How do you cover greasy side chains when charged ones sit right beside them? That is the problem at this site on a bacterial pyridoxamine 5'-phosphate oxidase N-terminal domain-containing protein, where leucine, valine and aromatic rings mingle with lysine, arginine and aspartate. Nonpolar surface generally benefits from burial, while polar groups need new partners for the water they give up.

Target sequence: MKPDPIRETTDEARALARQLLDEARHASLGTLDPQTGVPLVTRIALQTDADGAPLALLSGLAAHSRALAADPRAGLLIAAEPARGDAMTHARLSILGRAVPAAPHEERRARWLARDPKAKVYLDLPDFRFWRIEPISGLLNAGFGQAFRLQPADMLKPPAK

Starting minibinder, 85 residues long: MSARDRENDRRVAIIIANLKKLKKKVLKEIEEPGGFTKEGKEEFALEKFDEALPAYSNVLAELSAARRERIEAAKRELAKEVRNA

Modelled complex:
């Protein structure tokens, strides 16, 4: 009898998912084309908000920004880097979420610029906007037949006390 | 002209306008006394424009080669303006 391919979360799976998010600098973003409803997948710059939620910095001129404004449902695929060797053995995290505009307050701006200083050239241009992707669920493929179902709490940092 | 053509022309115009805003920032940075030659000013400007343009990569991929060349030509002209400032 085959084992269940999707497992309950463990401490190790939570740690790996959070590591993938923290180390990410880009992701594949899935959005819904407002004319057809068909998914559009684009490569985007990605970091995390202070609580660990995915944070994207997108130009409003791009098709995916129009898509998110019309329908906030979003998918993310985050893979381990570097992507060398057999890609099917690399750890990867799929996130189902909802995108919300995120105010460019000092903490978000400073956190983004610390990890990508070159963004200072374009971050304040009027068509760029932060989008926070609030997780609904995740699927961690840790490789080698190990897949884990994640809740939002498994991907976000615990709240500060 | 189609609605798509008008929208893409608008996208080109906005990107060029934003390069002009970056030019103003570059000019302020090079006003300081110090060692910029005219060639150095141009190279610095091109470097700053080339740091910004990849952020538009998803937009640029949707544009025709002719529209992408309009943006590249504007970039080069703006860098020459910095050189000669």
């Amino acid at each position: 009898m085959k084992p269940d391919p999707i497992r309950e979360t463990t401490d190790e799976a939570r740690a790996l998912a959070r590591q993938l998010l923290d180390e990410a600098r880009h992701a594949s973003l899935g959005t819904l084309d407002p004319q057809t409803g068909v998914p559009l997948v684009t490569r985007i710059a990605l970091q995390t908000d202070a609580d660990g939620a995915p944070l994207a910095l997108l130009s409003g001129l791009a098709a995916h920004s129009r898509a998110l404004a019309a329908d906030p449902r979003a998918g993310l695929l985050i893979a381990a880097e570097p992507a060398r060797g057999d890609a099917m053995t690399h750890a990867r995290l799929s996130i189902l979420g909802r995108a919300v505009p995120a105010a460019p307050h000092e903490e978000r701006r400073a956190r983004w610029l610390a990890r990508d200083p070159k963004a200072k050239v374009y971050l304040d241009l009027p068509d760029f906007r932060f989008w926070r992707i609030e997780p609904i669920s995740g699927l961690l493929n840790a490789g080698f037949g190990q897949a884990f179902r994640l809740q939002p709490a498994d991907m976000l940092k615990p709240p500060a006390k | 002209m189609s609605a798509r053509d008008r929208e893409n022309d608008r996208r080109v115009a906005i990107i060029i306008a934003n390069l002009k805003k970056l030019k103003k920032k570059v000019l302020k940075e090079i006003e300081e006394p110090g060692g910029f030659t005219k060639e150095g000013k141009e190279e610095f400007a091109l470097e700053k424009f080339d740091e910004a343009l990849p952020a538009y990569s998803n937009v640029l991929a949707e544009l025709s080669a002719a529209r992408r060349e309009r943006i590249e030509a504007a970039k080069r002209e703006l860098a020459k303006e910095v050189r000669n400032a």

The binder meets the site with its first two helices. Each design below makes one swap and is ranked against the running best. The structures and binding effects are all computed estimates, which only experiments could confirm.

What happens with Y56M, in the binder's second helix? Predicted binding is far weaker. The binder's Tyr56 nestles among the target's Ser59, Leu61, Asp127 and Phe128 and hydrogen-bonds to Asp127. With methionine, no reliable bound arrangement emerges, so there are no new contacts to compare. A flexible chain probably cannot replace both a flat ring and its hydroxyl, and Tyr56 stays.

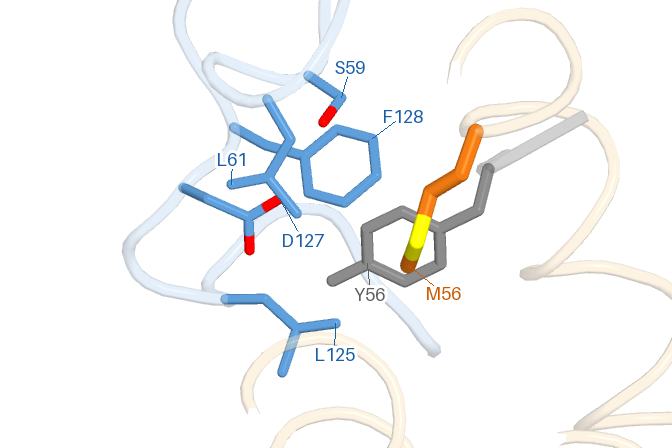
Y56M, with the old side chain in gray, the new one in orange and the target's Ser59, Leu61, Leu125, Asp127 and Phe128 in blue. The close-ups each come from a single predicted structure, whose polar contacts are dashed; only those that persist from model to model count as bonds in the text.

How does A52M fare, a turn earlier on that helix? It brings a large predicted gain and becomes the running best. Alanine only grazes the target's Val121 and Tyr122, whereas methionine lies against Val121 and Leu125. Elsewhere, the binder's Glu62 picks up contact with the target's Ala63. The longer side chain likely covers nonpolar surface that a methyl group cannot reach.

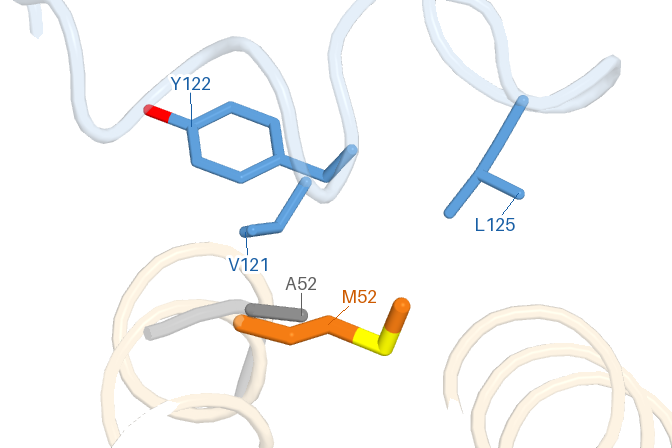
A52M beside the target's Val121, Tyr122 and Leu125.

What about V59W, further along the second helix? Predicted affinity decreases sharply, so valine remains. The binder's Val59 rests on the target's loop residues Leu61 and Ala62, but the tryptophan design cannot be placed on the target with confidence. One plausible reading is that a spot suited to a compact side chain has no room for a double ring.

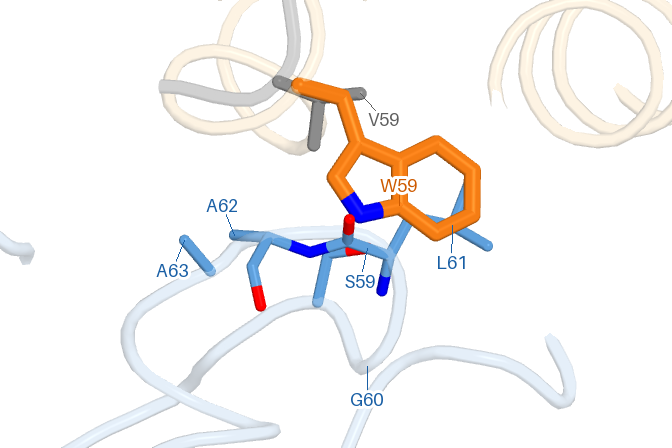
V59W laid onto the earlier design's pose, with the target's Ser59, Gly60, Leu61, Ala62 and Ala63.

Does L22V, in the first helix, make a difference? The swap is expected to help, and it is carried forward with Met52. Leucine and valine both touch the target's Val121. Around them, the binder's Lys21 gains contact with the target's Leu125, while its Glu62 loses both packing and a backbone hydrogen bond to the target's Ala63. A shorter side chain may let the helix settle differently, though these mixed changes do not clearly explain the gain.

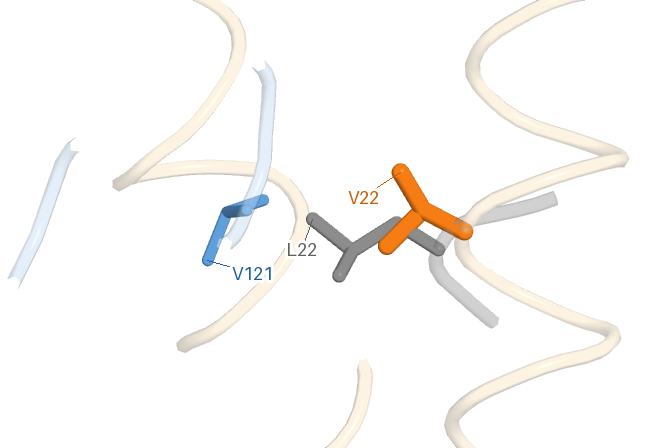
L22V next to the target's Val121.

How does the second helix take E51I? Predicted affinity increases, and Ile51 joins Met52 and Val22 in the running best. Just before the swap, the glutamate leans only on the target's Val121; isoleucine reaches Lys118 and Tyr122 as well. The binder's Lys48 also meets that valine, while Met52 lets go of it. A branched hydrocarbon seems to suit this helical patch of the target, where even lysine offers a nonpolar stalk.

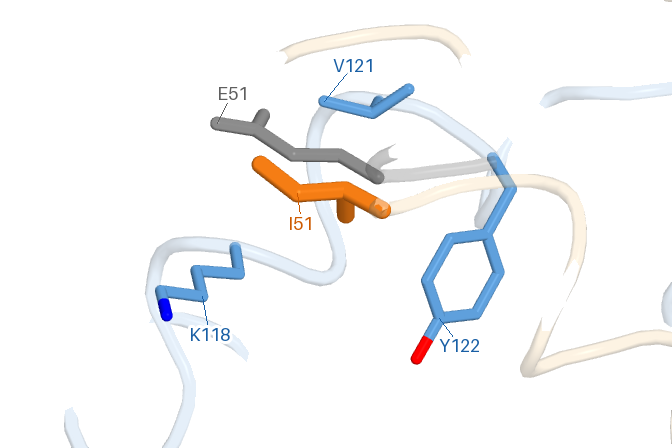
E51I with the target's Lys118, Val121 and Tyr122.

What does R11L do in the first helix? Predicted binding is about the same, and Arg11 is retained. The arginine hydrogen-bonds to the backbone of the target's Leu61. Leucine makes a packing contact with that residue instead, while the binder's Ile15 loses its own contact there. The changes may roughly cancel.

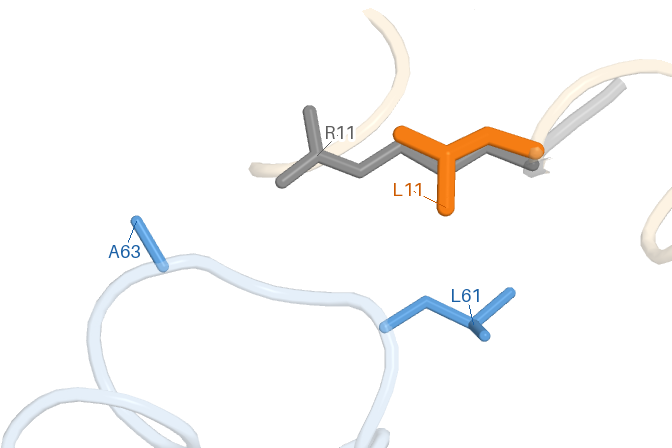
R11L near the target's Leu61 and Ala63.

And R11H, at the same position? There is no appreciable predicted gain or loss, so the running best stands. Histidine also trades arginine's backbone hydrogen bond for a place against the target's Leu61. With such different side chains ranking alike, that hydrogen bond appears to be replaceable.

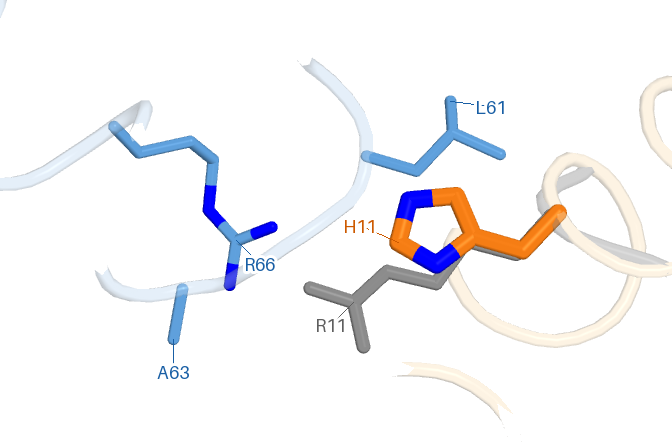
R11H with the target's Leu61, Ala63 and Arg66.

Where does R10W, one residue earlier, rank? It leaves predicted affinity essentially level and is not kept. The binder's Arg10 just brushes the target's Leu61, and tryptophan makes fuller contact with it. An added contact need not mean a better design, perhaps because the binder's Ile14, Ile15, Tyr56 and Val59 already cover this leucine.

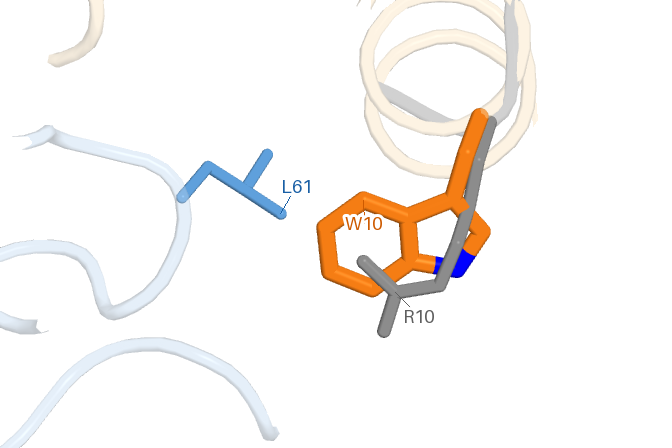
R10W alongside the target's Leu61.

What comes of E62S, in the second helix? It is expected neither to help nor to hurt, and Glu62 stays. The glutamate skims the target's Ala63, while the shorter, uncharged serine has no lasting contact with the target. There seems to be little here to lose.

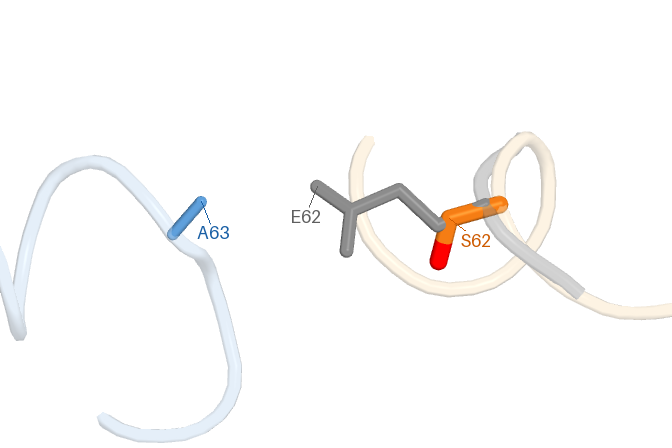
E62S and the target's Ala63.

How does Y56W, one aromatic for another, turn out? Predicted binding is weaker, so tyrosine keeps its place. Tryptophan still hydrogen-bonds to the target's Asp127 and touches Phe128, but gives up tyrosine's packing against Ser59, Leu61 and Asp127.

Other contacts shift too. The binder's Val22 and Met52 reach the target's Leu125 and Tyr122, respectively, and its Lys25 hydrogen-bonds to the backbone of the target's Val121 as its Lys48 leaves that valine. Taken with Y56M, this suggests that tyrosine's particular shape matters, and that a ring with a hydrogen bond donor is not enough to match it.

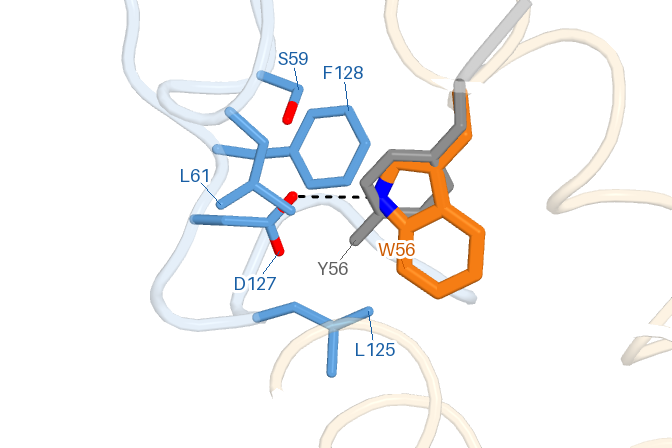
Y56W among the target's Ser59, Leu61, Leu125, Asp127 and Phe128.

What is the effect of R10V, back in the first helix? Predicted affinity hardly moves, and the swap is set aside. Arginine's glancing touch on the target's Leu61 gives way to no stable contact, while the binder's Glu62 gains a hydrogen bond to the backbone of the target's Ala63. Since tryptophan also ranks level, position 10 looks tolerant of both size and charge changes.

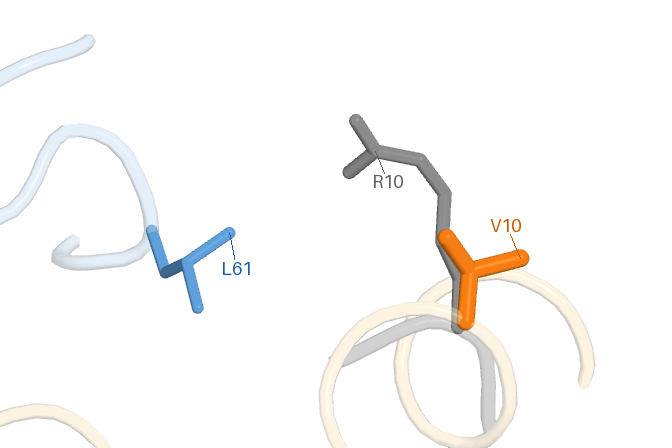
R10V shown with the target's Leu61.

How about N18D, which turns an amide on the first helix into an acid? The result is a predicted loss, and asparagine remains. The binder's Asn18 sits against the target's Leu125 and hydrogen-bonds to Asp127. Aspartate preserves the leucine contact but loses the bond and puts a negative charge near Asp127. The two side chains are nearly the same size, so the missing donor and the repulsion are the likely causes.

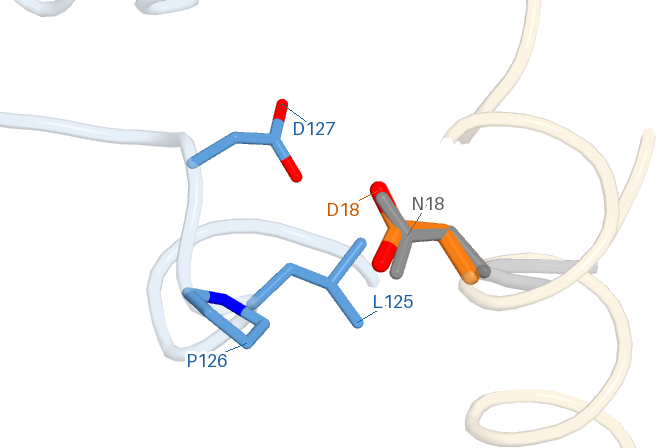
N18D beside the target's Leu125, Pro126 and Asp127.

Does E62V change the picture on the second helix? Predicted binding is much as before, and the running best is unchanged. Like serine, valine forms no persistent contact in place of glutamate's faint one with the target's Ala63. Acidic, small polar and nonpolar residues all rank similarly, consistent with a position on the rim of the interface.

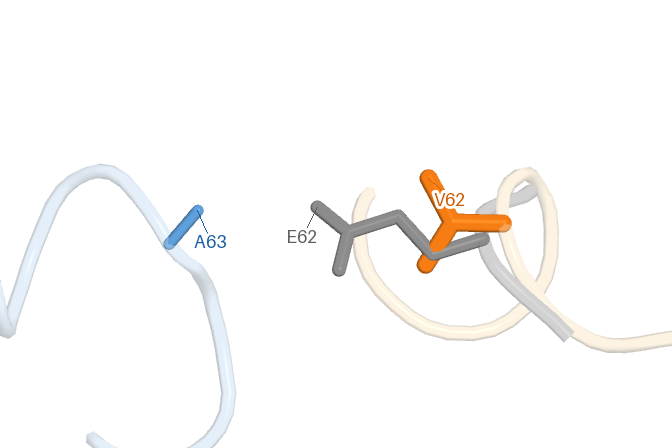
E62V with the target's Ala63.

What follows from G40E, early in the second helix? The predicted effect is negligible, so glycine stays. Neither residue holds a contact with the target, which probably explains why the added charge matters so little. The binder's Glu62 does gain a hydrogen bond to the backbone of the target's Ala63, with no evident benefit.

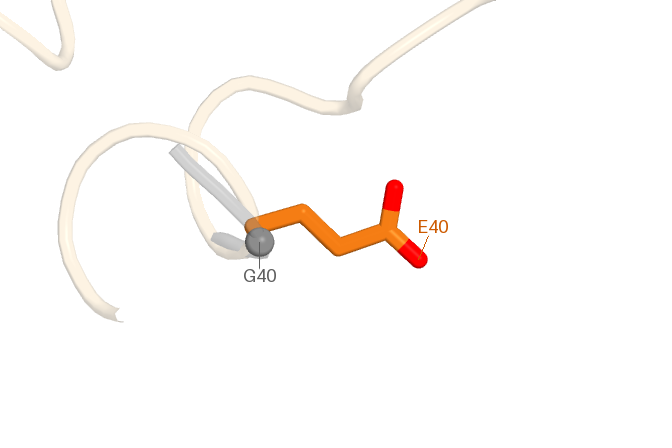
G40E, with no target residue close enough to be drawn.

How does N58S, also in the second helix, compare? Predicted affinity holds about steady, and Asn58 is retained. The asparagine touches the target's Thr42 and His64 and hydrogen-bonds to the backbone of Arg43. Serine only brushes Thr42, Ala62 and His64. The contacts alone would suggest a loss and do not explain the tie; possibly the hydrogen bond just repays the cost of displacing water.

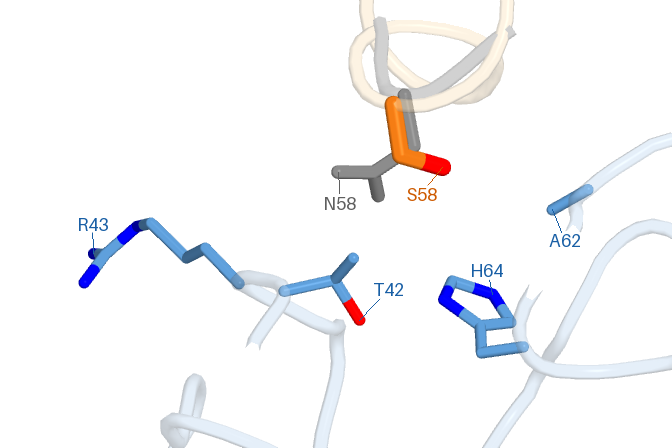
N58S near the target's Thr42, Arg43, Ala62 and His64.

The best design overall is L22V+E51I+A52M. Its predicted binding is far stronger than that of the start, and its interface is modelled with confidence.

Final sequence: MSARDRENDRRVAIIIANLKKVKKKVLKEIEEPGGFTKEGKEEFALEKFDIMLPAYSNVLAELSAARRERIEAAKRELAKEVRNA

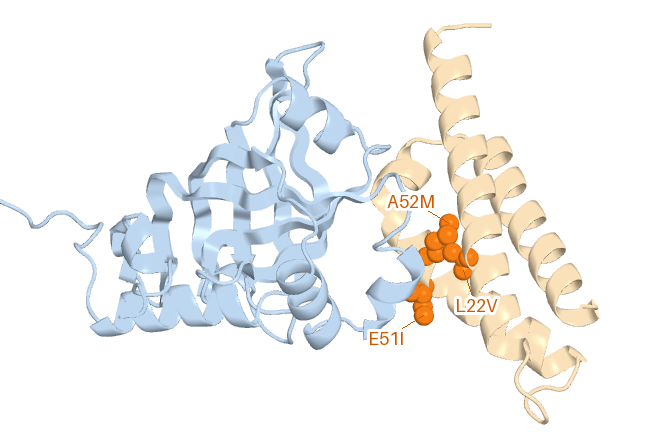
The whole final complex, with the target in pale blue, the binder in pale orange and the side chains changed by L22V+E51I+A52M as orange spheres.

For this target, the predictions favor nonpolar cover over the patch formed by its Val121, Tyr122 and Leu125. On the binder, that means a branched isoleucine at 51, a long methionine at 52 and a compact valine at 22, with the methionine giving the largest predicted gain. They also favor tyrosine at 56, spanning the target's Leu61 and Phe128, a small hydrophobic residue at 59 against its Leu61 and Ala62, and a neutral hydrogen bond donor at 18 facing its Asp127.

Binder positions 10, 11, 40, 58 and 62 tolerate the swaps tried without a predicted gain. The changes to avoid, because they are expected to hurt, are methionine or tryptophan in place of Tyr56, a ring as bulky as tryptophan at 59, and a negative charge at 18 beside the target's Asp127.